The starting design is a nanobody of 126 residues, and its target is the cold shock-like protein CspA.

Target sequence: MDTGTVKWFNETKGFGFISPDNGGDDLFAHFSEIRGTGFKTLTDNQKVSYEVKRGPKGLQASNITPL

Starting nanobody: QVQLVESGGGLVQAGGSLRLSCAASGRTSSLKIVGWFRQAPGKEREIVGAIRLSDGSTYYADSVRGRVTISRDYAQNTVYLQMNSLKPEDTAVYYCAALNRDASFSGYLVIAMDYWGQGTQVTVSS

A model of the two together, with the target as the first chain:
């Protein structure tokens, strides 16, 4: 489990990027990986926990949980 | 408010070289990343490479590693894709695209881009 901050999230298209707290490249974040109830979205600068997984186009965040 | 126009496509023999140009116009000062993408018949559009305009850093997909170079014109507003050692597998429509937000380089840039050109055909004969 890793933690980071939402760099930006496009609510209309349902994706964005997360800046890891420990540095390194931003991770792609798709709305389908956001845990919780209701409308699945993130806001800029929101703190999250996540897991890193290898997606079809590169590394992405999974199991994204607002902190 | 940004327009992108590709040029330089054409027919080339295997082993040859080709340079594509991406000319940007409009409100270009907001752009952060320019990428080159391609789509072969029956395949998904995929990244070829990208350049971050702030520092000139570049990224290349594994399928073209060592055979392509992305550069930009000092006069601004034009980004180039130099392709060498072309193979028939490189046959595709090539697109430039731009993003007005910073993001890490990855194949996911194909989803993230804000502006797209109309594309230019590259055909590599055997």
């Amino acid at each position: 489990m890793d933690t980071g901050t939402v760099k930006w999230f496009n609510e209309t298209k349902g994706f964005g990027f997360i800046s890891p707290d420990n540095g390194g490249d931003d991770l792609f974040a798709h709305f389908s990986e956001i845990r919780g109830t209701g409308f699945k979205t993130l806001t800029d600068n929101q703190k999250v926990s996540y897991e890193v997984k290898r997606g079809p186009k590169g590394l992405q965040a999974s199991n994204i949980t607002p902190l | 408010q940004v327009q992108l126009v590709e040029s330089g496509g054409g027919l080339v023999q295997a082993g040859g070289s080709l340079r594509l140009s991406c000319a940007a116009s409009g409100r270009t000062s907001s752009l952060k990343i320019v990428g080159w993408f391609r789509q072969a018949p029956g395949k998904e559009r995929e990244i070829v490479g990208a350049i971050r305009l702030s520092d000139g850093s570049t990224y290349y997909a594994d399928s073209v590693r060592g055979r392509v170079t992305i550069s930009r014109d000092y006069a601004q507003n034009t980004v180039y894709l130099q392709m060498n050692s072309l193979k028939p597998e490189d046959t595709a429509v090539y697109y430039c695209a731009a993003l007005n937000r910073d993001a890490s380089f990855s194949g996911y840039l194909v989803i993230a881009m804000d502006y797209w050109g109309q594309g230019t055909q590259v055909t590599v004969s055997s």

All structures and effects on binding described here come from computation, not from measurement. Residues are numbered sequentially along each chain, without an antibody numbering scheme.

The nanobody lays its CDR3 loop across aromatic residues on the target's strands. Its R101 rests on the target's W8, A103 on F17, and I111 and A112 on F15, while Y108 fits against F28, K57, G58 and Q60. On the polar side, the binder's D102 pairs with the target's K7, S104 meets the loop carrying D25 and D26, and G107 forms a backbone hydrogen bond with K57. Framework residue E44 also reaches that lysine. Each variant is compared with the template, meaning the best design so far.

What does A103L do? It is predicted to be helpful, and becomes the template. Alanine touches only the target's F17, whereas leucine reaches D26 too, probably covering the aromatic ring more fully. The binder's S104 gains hydrogen bonds to D26, and Y108 now meets F17. Lost are the salt bridges from E44 and D102 and the latter's backbone bond to the target's W8.

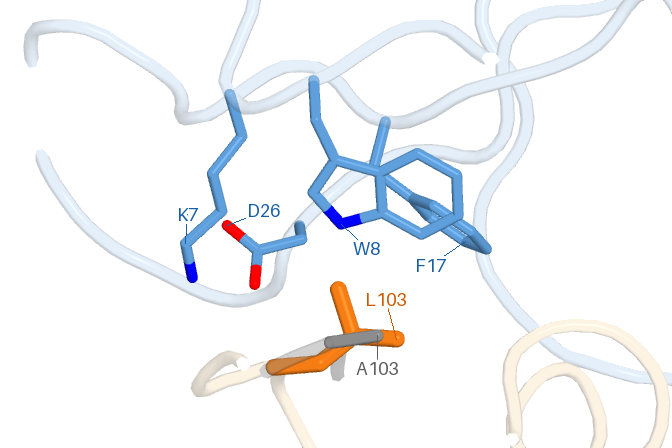
A103L beside the target's K7, W8, F17 and D26, with the old side chain gray, the new one orange and target residues blue. Each close-up shows one of several predicted models, with close polar atoms joined by dashes; the text goes by what most predictions agree on, which may be fewer bonds.

How does R101K+S106F+Y108G fare? It scores far below the template, and the model cannot place it reliably. Glycine removes a ring that lay among the target's F17, F28 and K57 to L59. That looks costly, but the other two swaps may share the blame.

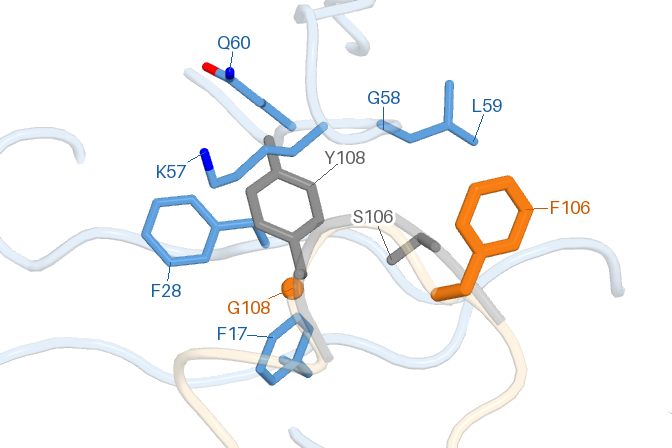
Y108G and S106F laid onto the earlier pose, with the target's F17, F28 and K57 to Q60.

What about L103G? This variant is predicted to bind much more weakly. Glycine only grazes the target's F17 and D26, and the binder's S104 loses hydrogen bonds to D26. The original salt bridges return without rescuing it, which suggests that nonpolar bulk here is worth more than those charge pairs.

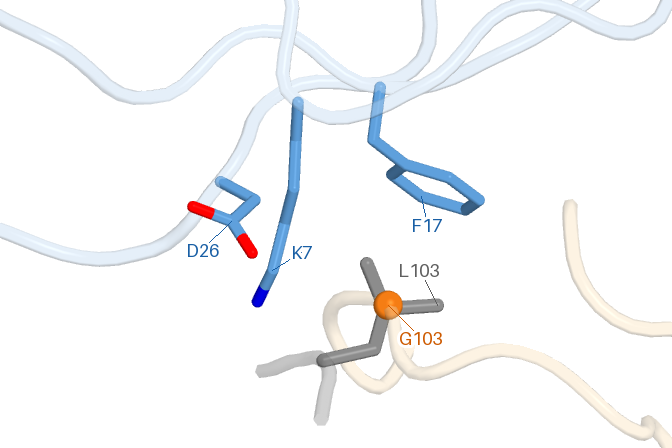
L103G with the target's K7, F17 and D26.

Does S104R+I111R change the picture? The pair is expected to reduce affinity sharply, and no dependable pose emerges. Arginine might seem a match for the target's D25 and D26, but it replaces a small serine closely hydrogen-bonded there. The second arginine puts a charge where isoleucine met the target's F15 and F28. Either could be responsible.

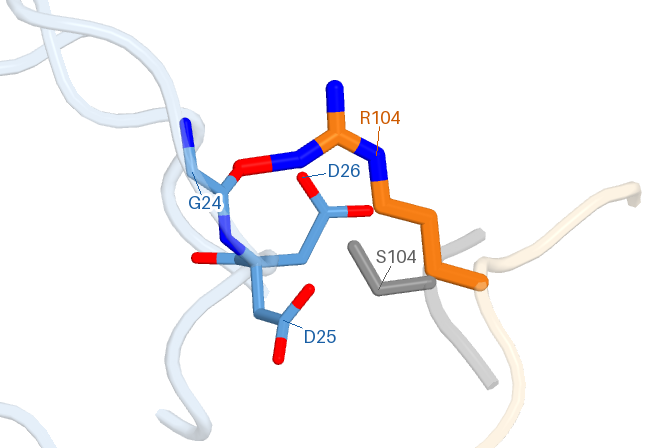
S104R with the target's G24, D25 and D26.

Where does S104D+G107S+Y108D land? It falls far below the template in the prediction, with its placement uncertain. One aspartate would face the target's acidic loop, another would replace the ring against its phenylalanines, and serine could strain the glycine backbone that bonds to K57. These possible costs cannot be separated.

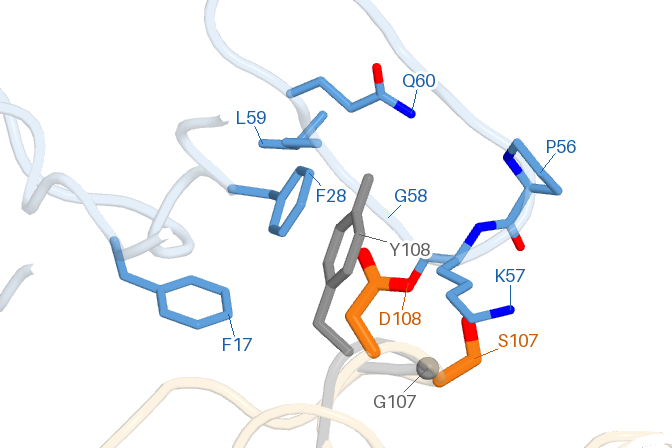
Y108D and G107S laid onto the earlier pose, with the target's F17, F28 and P56 to Q60.

And R101E+S106D+G107F? This set is predicted to be very damaging, again without a trustworthy pose. It reverses a charge beside the target's W8, adds an acid and puts a large ring on the glycine next to the target's K57. No single cause can be assigned.

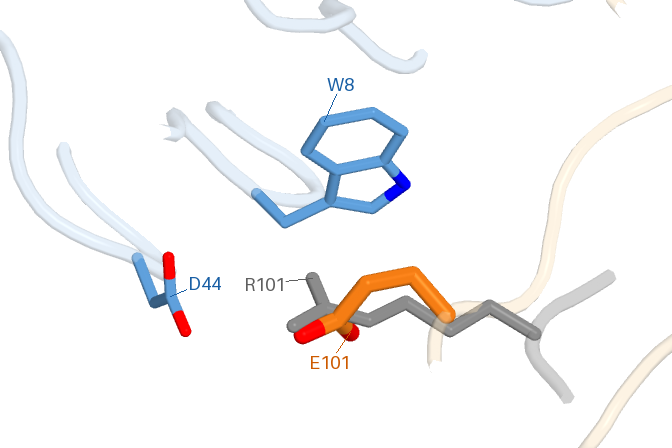
R101E with the target's W8 and D44.

What follows from D102E+V110I? Together they are expected to enhance affinity, and both enter the template. The backbone hydrogen bond at binder position 102 moves from the target's K7 to W8, and Y108 gains a bond to the backbone of the target's L59. Isoleucine, like valine, merely brushes the target's K57. The loop may sit a little better, though neither swap can claim the credit alone.

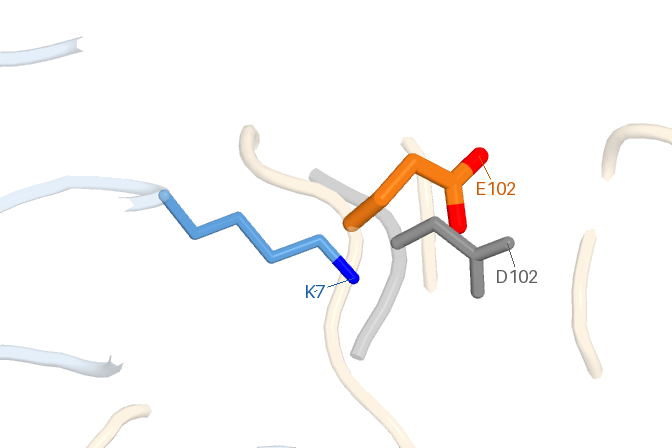
D102E with the target's K7.

How does R101K+L103V+Y108A compare? Much weaker binding is predicted. Lysine still lies on the target's W8 but lacks the salt bridge that arginine makes to its D44 in this template. Valine keeps leucine's partners. Alanine retains only the target's F17 from tyrosine's broad footprint, and the G107 backbone bond to K57 disappears. A new salt bridge from the binder's D114 to the target's K13 does not compensate.

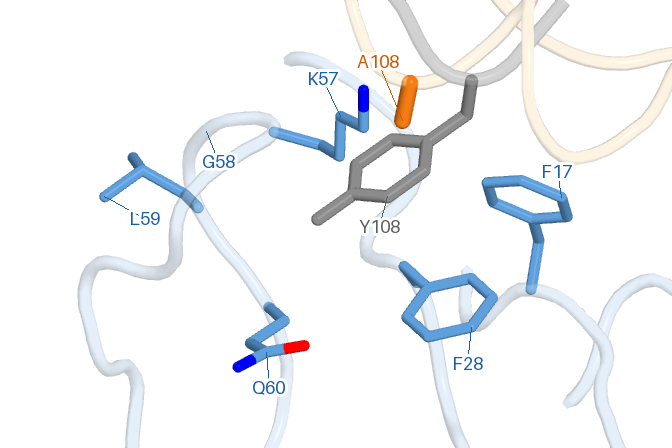
Y108A with the target's F17, F28 and K57 to Q60.

What happens with Y108L alone? It is predicted to be harmful. Leucine still meets the target's F17 and F28 and makes its own backbone bond to K57, as G107 loses that link. Tyrosine's hydrogen bonds to the target's G58 and L59 are gone, however, and the binder's S104 loosens from the acidic loop. Nonpolar contact alone apparently cannot replace a ring that also forms hydrogen bonds.

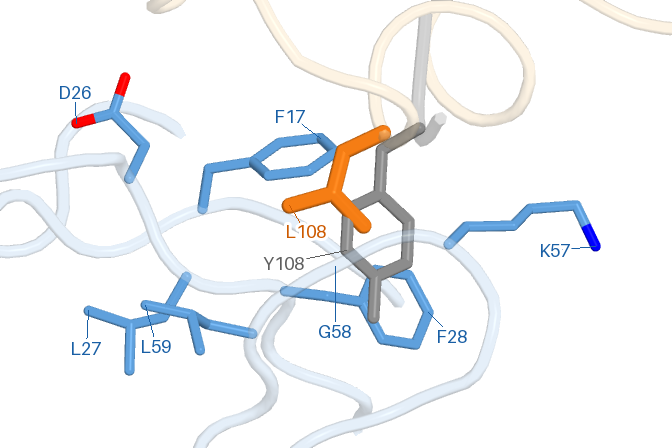
Y108L with the target's F17, D26, L27, F28, K57, G58 and L59.

Does N100S matter? It is predicted to be harmless, with no real gain, so the template stays. Although this position lies in CDR3, neither asparagine nor serine keeps in contact with the target.

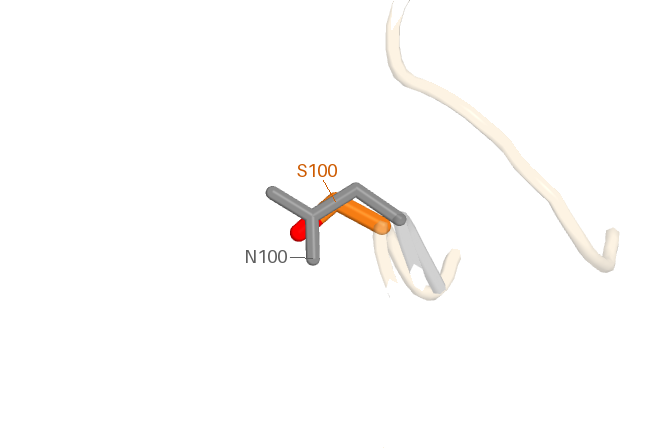
N100S, with no target residue close enough to draw.

What of G56D, in the binder's CDR2? It scores about level with the template and is not kept. Neither residue has a lasting partner on the target, so the added charge presumably faces solvent.

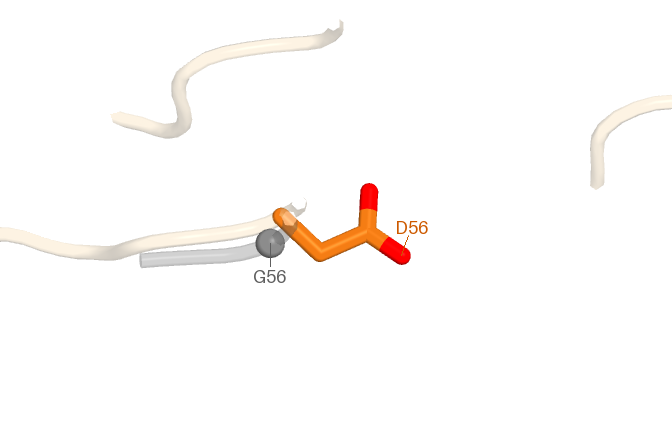
G56D, with no target residue near enough to show.

What does R101K+Y108A do with L103 left in place? It is predicted to bind far more weakly. Once more the salt bridge to the target's D44, most of tyrosine's contacts and the G107 backbone bond are lost. The earlier L103V was therefore not needed for a large drop, although the shares of these two swaps remain unresolved.

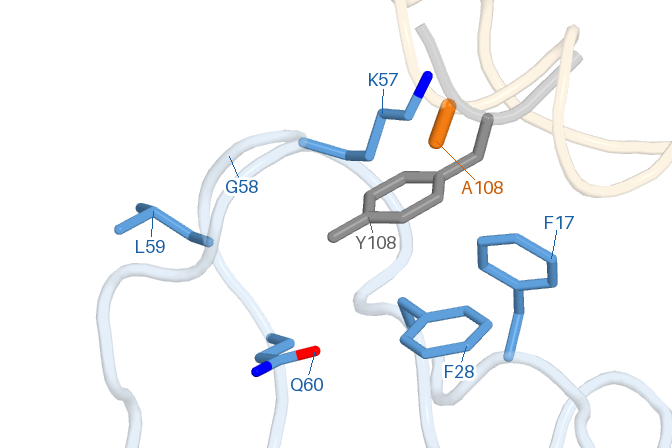
Y108A among the target's F17, F28, K57, G58, L59 and Q60.

How does S104Y turn out? It is expected to reduce affinity. Tyrosine spreads across the target's G24, D25 and D26, but of serine's hydrogen bonds it keeps only the one from its own backbone. This loop seems to reward a short, well-placed hydroxyl over a larger contact area.

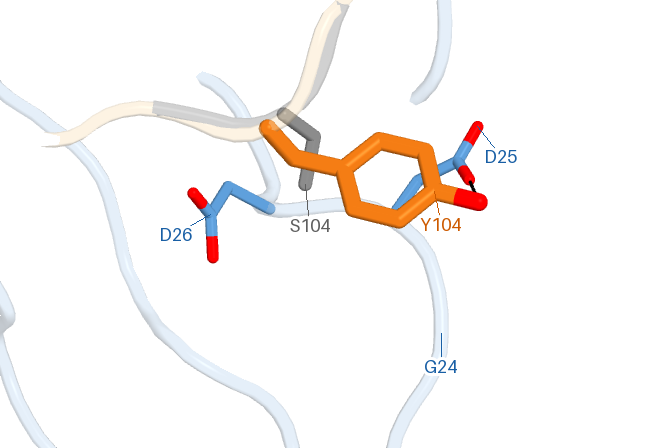
S104Y with the target's G24, D25 and D26.

What comes of R101L+S104R? It is predicted to be severely damaging, and its position on the target is unresolved. Leucine cannot form a salt bridge with the target's D44, and arginine again displaces the serine at D26. Both variants containing S104R do badly, but neither tests it alone.

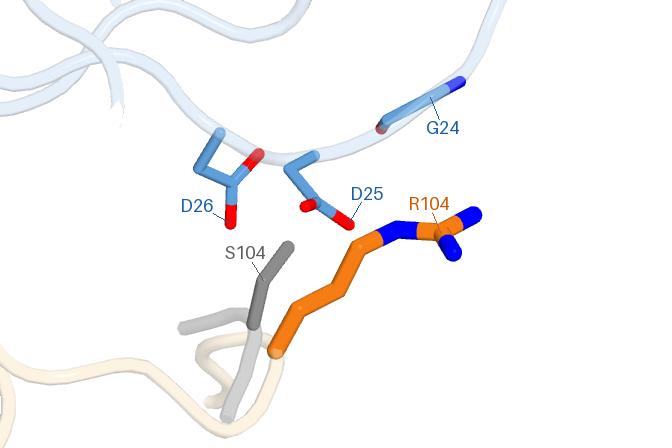
S104R beside the target's G24, D25 and D26.

What is the effect of L31I+N100S+S106T? The combination is predicted to be advantageous, and all three swaps join the template. Threonine settles against the target's D25, whereas serine only skimmed K57. Binder positions 31, in CDR1, and 100 stay clear of the target, and N100S alone made little difference. Threonine is thus a plausible source of the gain, though it is not isolated.

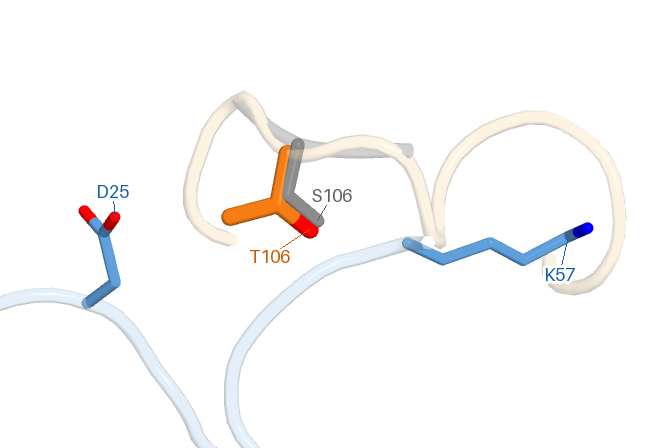
S106T with the target's D25 and K57.

How is L103R received? It scores far below the template and yields no reliable pose. Arginine could in principle pair with the target's D26, but it brings a long, charged chain over F17 and near K7. This spot appears to want a compact hydrophobic group.

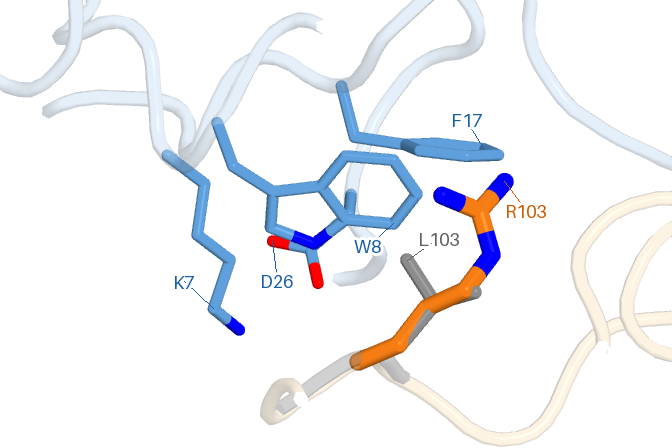
L103R laid onto the earlier pose, with the target's K7, W8, F17 and D26.

What about T106Q+I110V+I111L? This variant is predicted to bind more weakly. Glutamine trades the target's D25 for F17 and a bond to the D26 backbone, valine leans on K57, and leucine adds F15. The binder's E44 also regains its salt bridge. Yet E102 loses its bond to the target's W8, and Y108 its bonds to G58 and L59, so the new contacts may come at the expense of better ones.

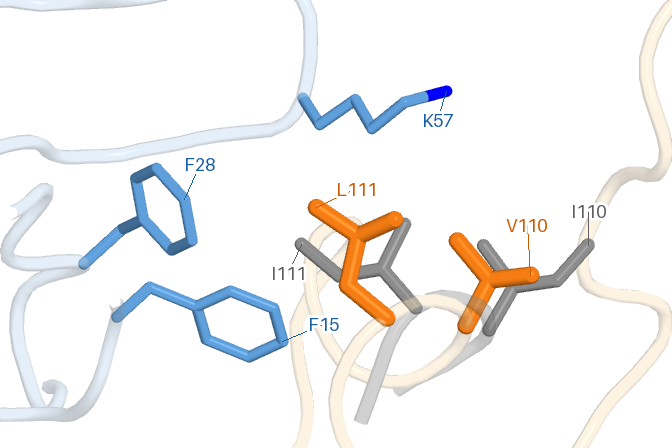
I111L and I110V with the target's F15, F28 and K57.

How does Y108L behave on the present template? It is predicted to be very harmful, a larger loss than before. Leucine touches the target's F17, F28 and K57 but leaves G58 and L59. The G107 backbone bond goes too, this time with no replacement from leucine, which may explain the steeper fall.

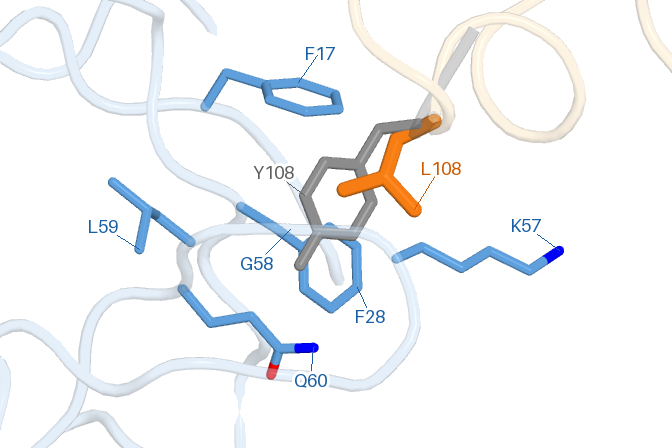
Y108L with the target's F17, F28 and K57 to Q60.

The best design overall carries L31I+N100S+D102E+A103L+S106T+V110I. It is predicted to bind far more tightly than the start, and its interface is modelled with confidence.

Final nanobody: QVQLVESGGGLVQAGGSLRLSCAASGRTSSIKIVGWFRQAPGKEREIVGAIRLSDGSTYYADSVRGRVTISRDYAQNTVYLQMNSLKPEDTAVYYCAALSRELSFTGYLIIAMDYWGQGTQVTVSS

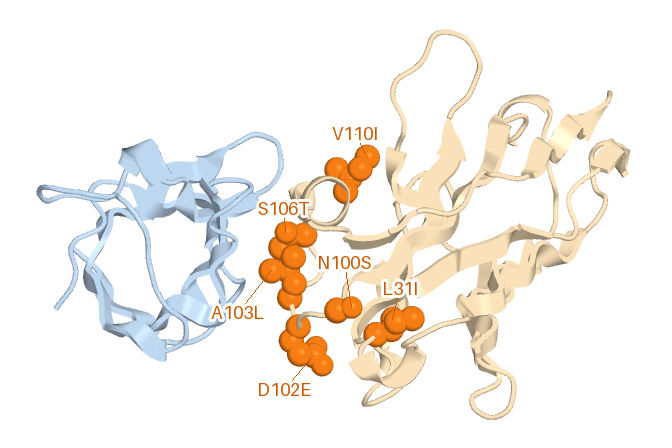
The final complex, with the target pale blue, the binder pale orange and side chains that differ from the start as orange spheres.

The predictions favor a CDR3 that covers the target's exposed aromatic residues and forms hydrogen bonds around their edges. The clearest preferences are leucine at binder position 103 over the target's F17, a small serine at 104 bonded to D26, and tyrosine at 108 against F17 and F28, bonded to the backbone of G58 and L59. With less direct evidence, they favor arginine at 101 for the target's W8 and D44, glycine at 107 beside K57, threonine at 106 against D25 and a nonpolar residue at 111 on F28, along with the backbone bond from 102 to W8. Binder positions 56 and 100 tolerate the swaps tried. The predictions argue against glycine or arginine at 103, bulk at 104 and loss of the tyrosine at 108, and extra salt bridges elsewhere do not make up for a weakened core.